Reshaping an antibody Fv against a helix-turn-helix protein

The target was a helix-turn-helix protein from Hyphomicrobiales, possibly one domain of a longer chain. Its site comprised helices and adjoining loops, with a mixture of charged and nonpolar side chains.

Target sequence: MTPDQFASATLELQERGIIISGHGWRSDLAGKMGWSLQTVKNFEKGGTSRVETDYAIAALLSGVPPYPHQ

The binder was an antibody Fv, with heavy (HC) and light (LC) variable domains, each numbered sequentially.

Starting design: VH: EVQLVQSGAEVKKPGSSVKVSCKASGYTSHNVSESWVRQAPGQGLEWMGEIRRSFGITYYAQKFQGRVTITADESTSTAYMELSSLRSEDTAVYYCARKVFPDSDLSAYWGQGTLVTVSS VL: NFMLTQPHSVSESPGKTVTISCTRSSGSIGNNWVQWYQQRPGSAPTTVIYRNTNRSSGVPDRFSGSIDSSSNSASLTISGLKTEDEADYYCQSYDNSNLQTVFGGGTKLTVL

Backbone model:
């Protein structure tokens, strides 16, 4: 996804309350995805070509939880 | 400037279906959501559902689950709402509203409304 | 599932200030963004406020939105009331626990 697509997705996640809105949203998204905070900042600047990122964002928007672990 | 134009008023019999369209002029982005909201005479706004086109995700109000289907046609920049098994209580003005992502003014744009009358 | 509760009606004189409340029944008002819509008689709604506090393009700065965590509510404040402000006003937010959009019941503003 492009930087603009990532920005759009993160705004929608905030709007829907899937991640906290405003201050701290990057840390919340990073925690939910198992990413570093720097990874979120890198995606904001340059996007990502990794298709697994596209699937992960779509899963959050659809309310699909991560694969359960014991 | 985006304008949303909805299909014309309809009169339907109980038990039938209605399909209302909502066309945006001059806009081709996949990065939109279209919401459907109805208003019965003298009543408030009631959310029916939404489609998020870039992800192909639909959201439906619990009240309308199983009766409402929201779709979009990317080639015509048109969204559709179909309500089945119509009852007299479904008489309302049906509105579409669109949000465009990202970073544009995220205020929703509203269509002019479509009156659907359900009578025997 | 939560509800958004608005007063049924409010009235005030031209030039005065009115505040329309929108109280969330469960969960924090701050968890989800609040929008405000204006609907004049016989017209489609229009967006006045989005994301709690932002005015839509073309909306006068006498319209403002706010959030109060202590009362668990959002507010639309209209200063310098004009007769053209007479309309129904709706708040709207999101319930992410069930992926629903929630509208308040609406408030009829009368300008006397």
């Amino acid at each position: 996804m492009t930087p603009d697509q990532f920005a759009s997705a993160t705004l929608e996640l905030q709007e829907r309350g899937i991640i906290i809105s405003g201050h701290g949203w990057r840390s919340d998204l990073a925690g939910k995805m198992g990413w570093s905070l720097q990874t979120v900042k890198n995606f904001e600047k340059g996007g990502t070509s990794r298709v697994e990122t596209d699937y992960a964002i779509a899963a959050l928007l659809s309310g699909v939880p991560p694969y359960p672990h014991q | 400037e985006v304008q949303l134009v909805q299909s014309g008023a309809e009169v339907k019999k109980p038990g039938s279906s209605v399909k209302v369209s909502c066309k945006a002029s001059g806009y081709t982005s996949h990065n939109v959501s279209e919401s459907w909201v109805r208003q019965a005479p003298g009543q408030g706004l009631e959310w029916m559902g939404e489609i998020r086109r870039s992800f192909g995700i639909t959201y439906y109000a619990q009240k309308f689950q199983g009766r409402v289907t929201i779709t979009a046609d990317e080639s015509t920049s048109t969204a559709y709402m179909e309500l089945s098994s119509l009852r007299s209580e479904d008489t309302a003005v049906y509105y579409c509203a669109r949000k465009v992502f990202p970073d544009s003014d995220l205020s929703a744009y509203w269509g002019q409304g479509t009156l659907v009358t359900v009578s025997s | 599932n939560f509800m958004l509760t608005q007063p049924h009606s409010v009235s005030e004189s031209p030039g005065k200030t009115v505040t329309i409340s929108c109280t969330r029944s469960s969960g924090s008002i701050g968890n989800n963004w609040v929008q405000w819509y204006q609907q004049r008689p016989g017209s489609a709604p229009t967006t006045v406020i989005y994301r709690n506090t932002n005015r839509s393009s073309g909306v006068p700065d006498r319209f403002s939105g706010s959030i109060d965590s202590s009362s668990n509510s959002a507010s639309l404040t209209i200063s310098g009331l004009k007769t053209e402000d007479e309309a129904d006003y709706y708040c709207q937010s999101y319930d992410n626990s069930n992926l629903q959009t929630v509208f308040g019941g609406g408030t009829k503003l009368t300008v006397l």

All structures were predicted, and every verdict on binding was computed from their interfaces rather than measured. The starting Fv, which could not be placed reliably on the target, served as the initial working design.

In round 1, HC Y59H + HC K99F ranked lower. The substitutions shrank an aromatic ring in CDR-H2 and removed a positive charge from CDR-H3. Neither design had a dependable pose, so contacts could not explain the result.

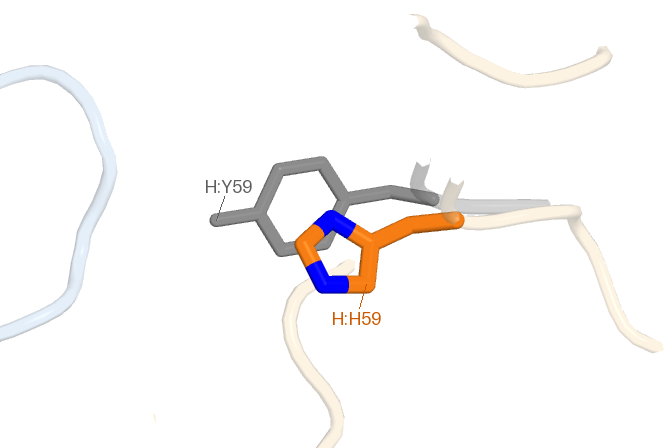
HC Y59H is shown with the old binder overlaid on the new pose, old side chain gray and new orange; target residues, blue in close-ups, are too distant to appear. Only one of the repeated predictions is pictured each time, with dashes for its possible hydrogen bonds; the text goes by what most predictions agree on, which may be fewer bonds.

Round 2 introduced HC F101Y and gave a better predicted binder, which became the working design. The Fv now had a credible pose, with Tyr101 of CDR-H3 lying against target Ser8 and Glu12 and hydrogen-bonding to Glu15. The added hydroxyl probably helped locate the ring on this acidic helix.

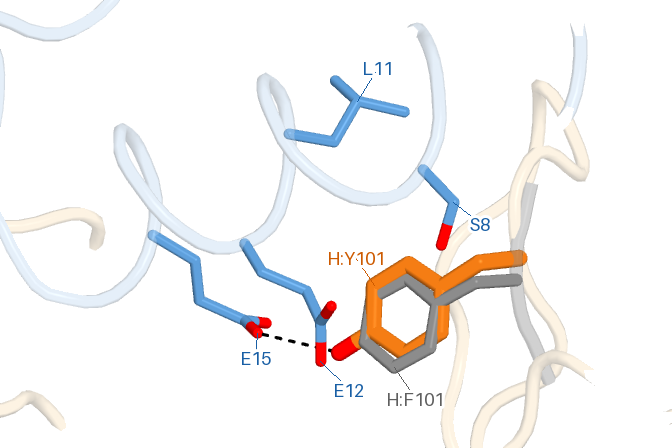
HC F101Y is shown with target Ser8, Leu11, Glu12 and Glu15.

LC W33N + LC N96I, in round 3, left predicted binding about the same and was not kept. Framework Trp33 had covered target Leu11, Gln14, Glu15 and Ser21; asparagine instead hydrogen-bonded to the target backbone from Gln14 to Arg16. In CDR-L3, position 96 exchanged contact with target Gly17 for Arg16, Ile18 and Ser62. The pose moved and HC Y59 lost its hold on target Arg16 and Leu61, so gains and losses may have cancelled.

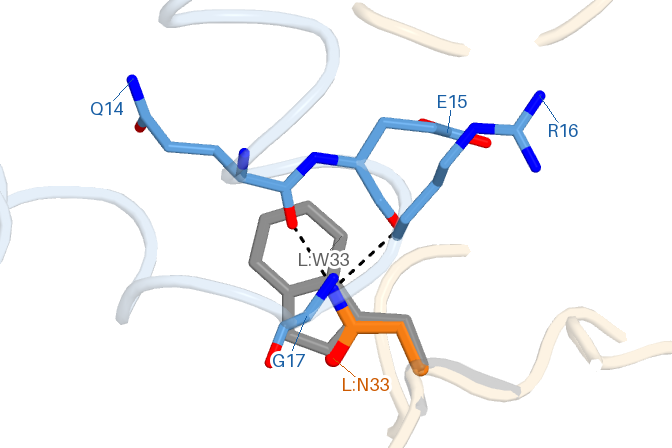
LC W33N is shown with target Gln14, Glu15, Arg16 and Gly17, the old binder overlaid on the new pose.

With HC R52Q + HC I57N in round 4, predicted binding was weaker. In CDR-H2, Arg52 had formed salt bridges with target Glu12 and Glu15, despite lying near the positive Arg16, while Ile57 rested on target Leu61. Without that charge and nonpolar surface the pose became uncertain, although either substitution could have been responsible.

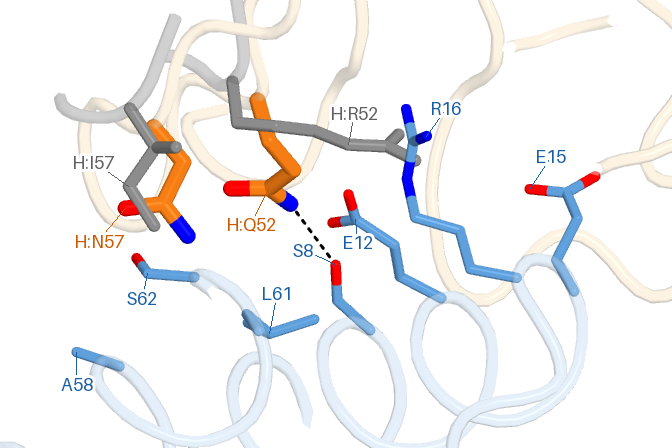
HC R52Q + HC I57N is shown with target Ser8, Glu12, Glu15, Arg16, Ala58, Leu61 and Ser62.

In round 5, HC E50D + LC Y94H ranked higher and was carried forward. The shorter Asp50 of CDR-H2 preserved a salt bridge to target Arg16 and now also packed against it. In CDR-L3, Tyr94 had leaned on target Glu15 and Arg16; histidine hydrogen-bonded to the Glu15 backbone and contacted Arg16 and Gly17. HC Ser33 also gained a hydrogen bond to target Arg16. Together, the smaller side chains seemed to allow a closer fit around that arginine.

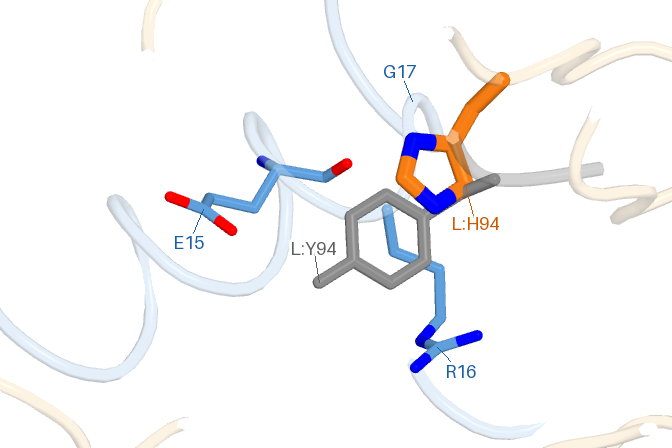
LC Y94H is shown with target Glu15, Arg16 and Gly17.

Round 6 paired HC I57W + LC W33N and produced a poorer predicted binder. HC Trp57 added target Ala58 to the isoleucine's contacts with Leu61 and Ser62. LC Asn33 hydrogen-bonded to target Glu15 and Ser21 but gave up the tryptophan's broad packing. That loss was a plausible cost, though the same substitution had been tolerated alongside a different one in round 3.

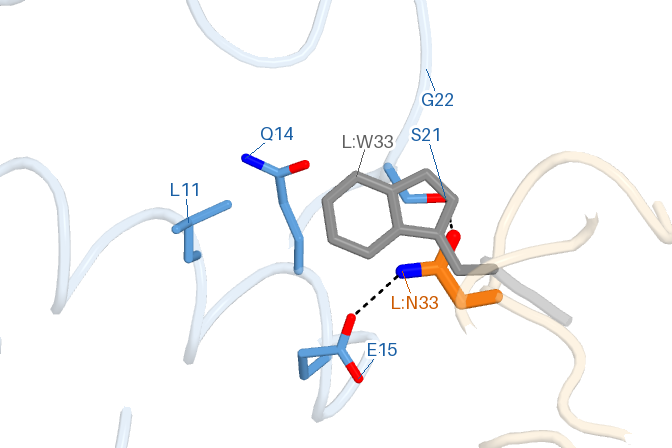
LC W33N is shown with target Leu11, Gln14, Glu15, Ser21 and Gly22.

HC S33Y + LC G30R strengthened predicted binding in round 7, and both joined the working design. In CDR-H1, Ser33 had hydrogen-bonded to target Arg16; tyrosine spanned Glu12 and Arg16 and hydrogen-bonded to Glu12. LC His94 and the LC Leu99 backbone gained hydrogen bonds to target Arg16. Position 30 of CDR-L1 only grazed target Ser21 before and after, so the contacts pointed toward the tyrosine without isolating its effect.

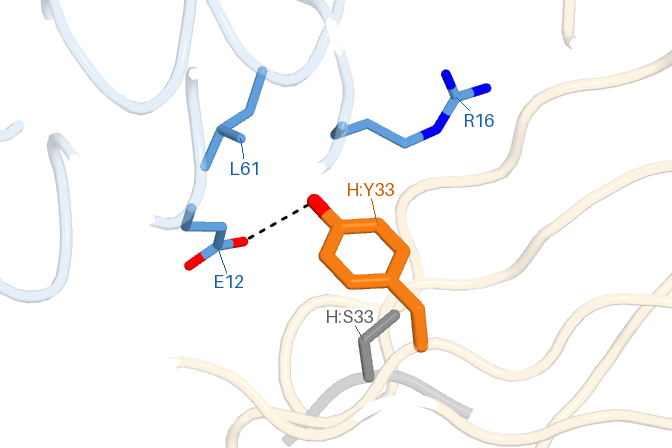
HC S33Y is shown with target Glu12, Arg16 and Leu61.

Round 8 tested LC N31D + LC N32S, which ranked lower. Asn31 of CDR-L1 had contacted target Ile20 and paired its backbone with that of Ser21, whereas aspartate merely brushed Gly17. LC position 32 remained peripheral, and HC Tyr33 lost its hydrogen bond to target Glu12. A looser hold on the target loop may have contributed.

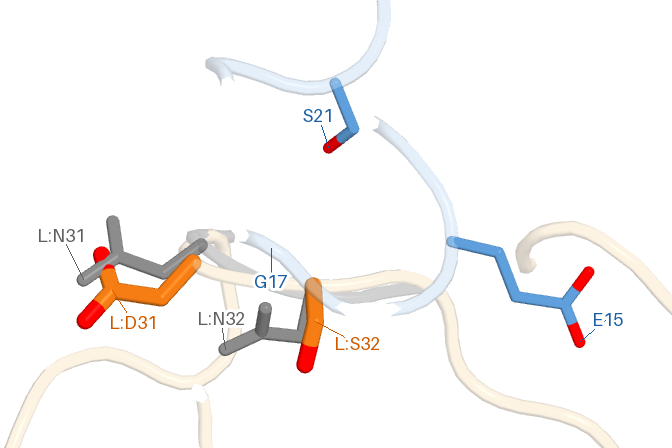
LC N31D + LC N32S is shown with target Glu15, Gly17 and Ser21, the old binder overlaid on the new pose.

In round 9, LC H94F weakened predicted binding. Phenylalanine still lay against target Glu15, Arg16 and Gly17, but could not reproduce histidine's hydrogen bonds to Arg16 and the Glu15 backbone. An aromatic ring alone was apparently insufficient.

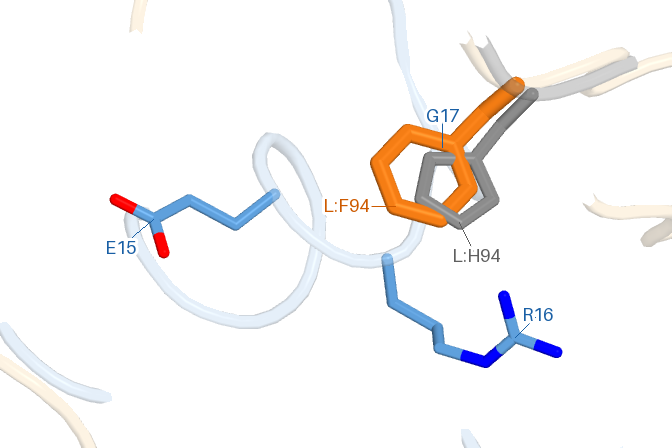
LC H94F is shown with target Glu15, Arg16 and Gly17.

HC R52V, in round 10, gave a far poorer predicted binder. Valine touched target Glu12 but could not form the arginine's salt bridge. The Fv shifted, and HC Tyr101 lost packing against target Glu12 and Glu15. Consistent with round 4, the long, positive side chain appeared to anchor the pose.

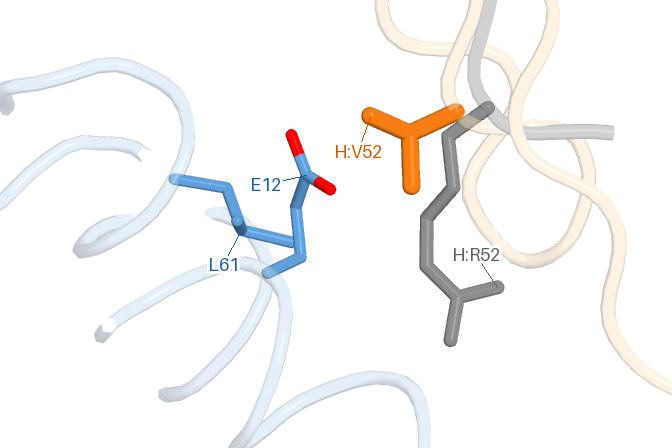
HC R52V is shown with target Glu12 and Leu61, the old binder overlaid on the new pose.

After LC L99N in round 11, predicted binding was much weaker. The backbone hydrogen bond from this CDR-L3 position to target Arg16 disappeared, as did the bond from LC His94 to the same arginine. Because asparagine offers the same backbone groups, leucine probably acted indirectly, by positioning the loop.

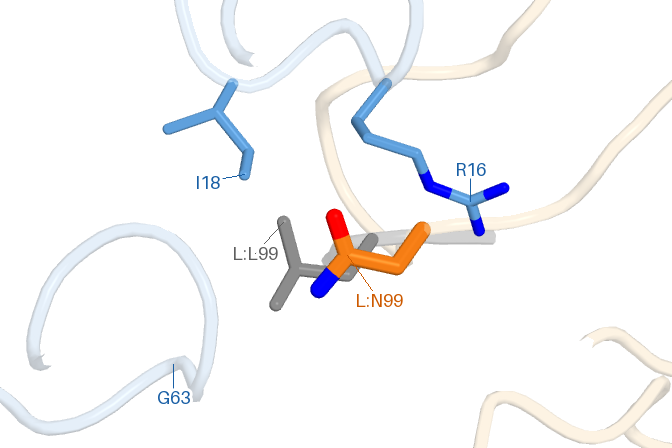
LC L99N is shown with target Arg16, Ile18 and Gly63.

Round 12 brought LC N31S, which ranked about level and was not adopted. Serine lost contact with target Ile20 but kept the backbone pairing with Ser21. This suggested that the main chain mattered more here than side-chain packing.

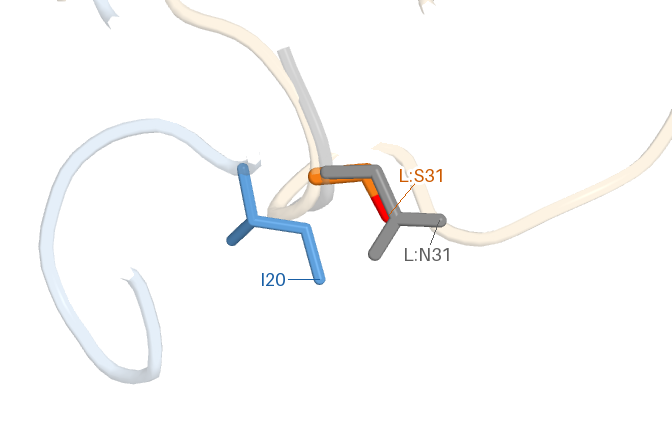
LC N31S is shown with target Ile20.

In round 13, HC F55T ranked lower. Phe55 of CDR-H2 had rested on target Leu61, whereas threonine made no lasting contact. It was probably too short and polar to cover that hydrophobic surface.

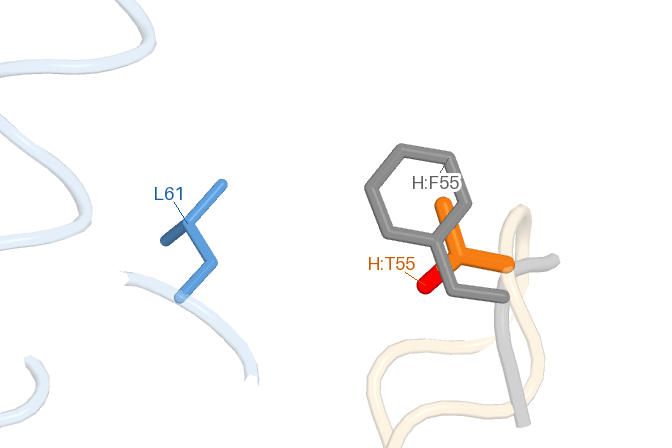
HC F55T is shown with target Leu61.

HC Y33S + LC H94Y restored two starting residues in round 14, and predicted binding weakened. HC Ser33 lost the tyrosine's contacts with target Glu12 and Arg16. LC Tyr94 lay against target Glu15 and Arg16 without histidine's hydrogen bonds. Both losses were plausible causes, but their shares could not be separated.

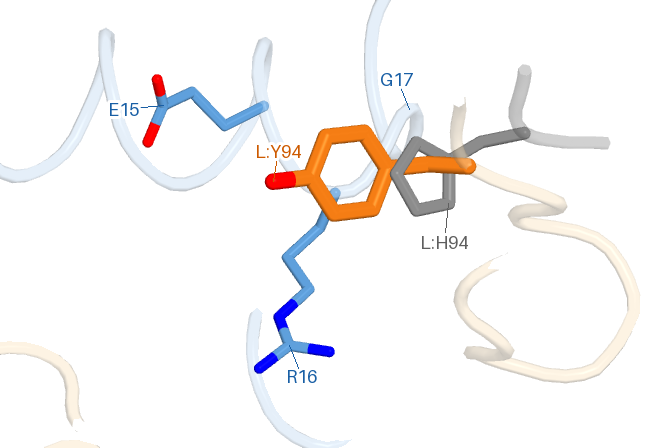
LC H94Y is shown with target Glu15, Arg16 and Gly17.

Round 15 made LC N32A, yielding a better predicted binder and a new working design. Asparagine had skimmed target Gly17, Ile19 and Ser21; alanine made similarly faint contact from Gln14 to Gly17. The pose shifted, however, bringing HC His30 onto target Asp4 and HC Arg52 onto target Leu61, while HC Tyr33 switched its hydrogen bond from target Glu12 to Glu15. The small, nonpolar side chain may have let the whole Fv settle differently.

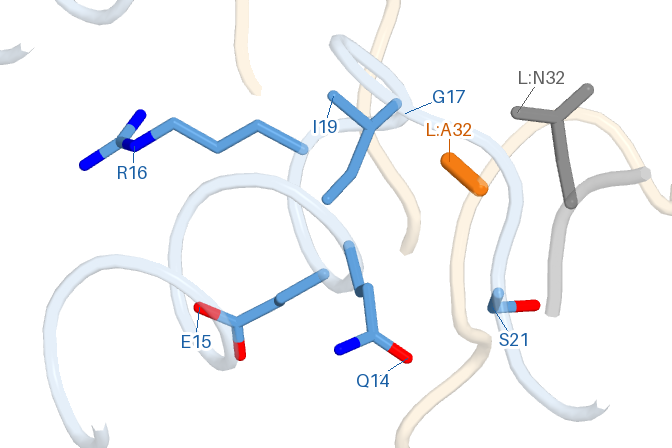
LC N32A is shown with target Gln14, Glu15, Arg16, Gly17, Ile19 and Ser21, the old binder overlaid on the new pose.

In round 16, LC H94Y alone ranked far lower. Both rings contacted target Glu15 and Arg16, and tyrosine even added a hydrogen bond to Glu15, so local contacts did not explain the fall. Farther away, HC Phe55 lost target Ile57 and HC Tyr101 lost target Asp4. The larger ring may have disturbed the overall fit.

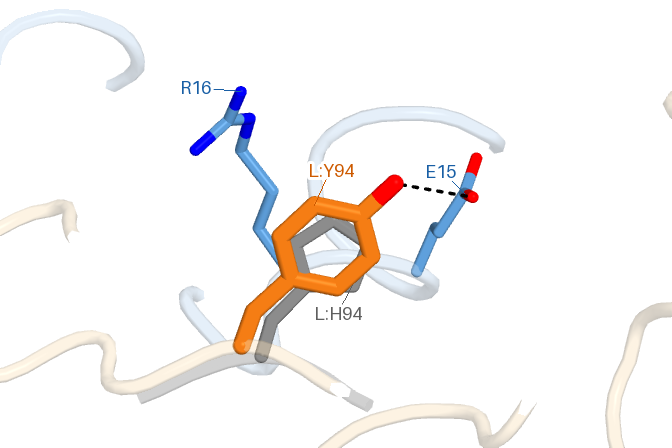
LC H94Y is shown with target Glu15 and Arg16.

The best design was therefore that of round 15, combining HC S33Y + E50D + F101Y with LC G30R + N32A + Y94H. It ranked far higher than the start and had a confidently predicted interface.

Final design: VH: EVQLVQSGAEVKKPGSSVKVSCKASGYTSHNVYESWVRQAPGQGLEWMGDIRRSFGITYYAQKFQGRVTITADESTSTAYMELSSLRSEDTAVYYCARKVYPDSDLSAYWGQGTLVTVSS VL: NFMLTQPHSVSESPGKTVTISCTRSSGSIRNAWVQWYQQRPGSAPTTVIYRNTNRSSGVPDRFSGSIDSSSNSASLTISGLKTEDEADYYCQSHDNSNLQTVFGGGTKLTVL

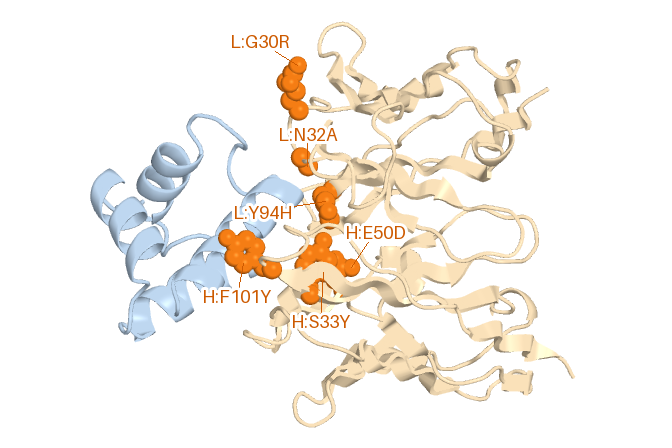
The final complex is shown with the target pale blue, the binder pale orange and the substituted side chains as orange spheres.

The predictions favored a binder that complemented target Glu12, Glu15 and Arg16 with opposite charges, supplied respectively by HC Arg52, Lys99 and Asp50. Around this center they favored rings able to pack and hydrogen-bond: tyrosine at HC 33 and 101, and the compact histidine at LC 94. Nonpolar contacts flanked it, with HC Phe55 and Ile57 over target Ala58 and Leu61, LC Trp33 over target Leu11, and LC Leu99 against target Ile18. At LC 32, alanine was preferred to asparagine. The substitutions that the predictions most clearly discouraged were removing the positive charge at HC 52, enlarging the ring at LC 94, and placing a small polar residue at HC 55 or LC 99.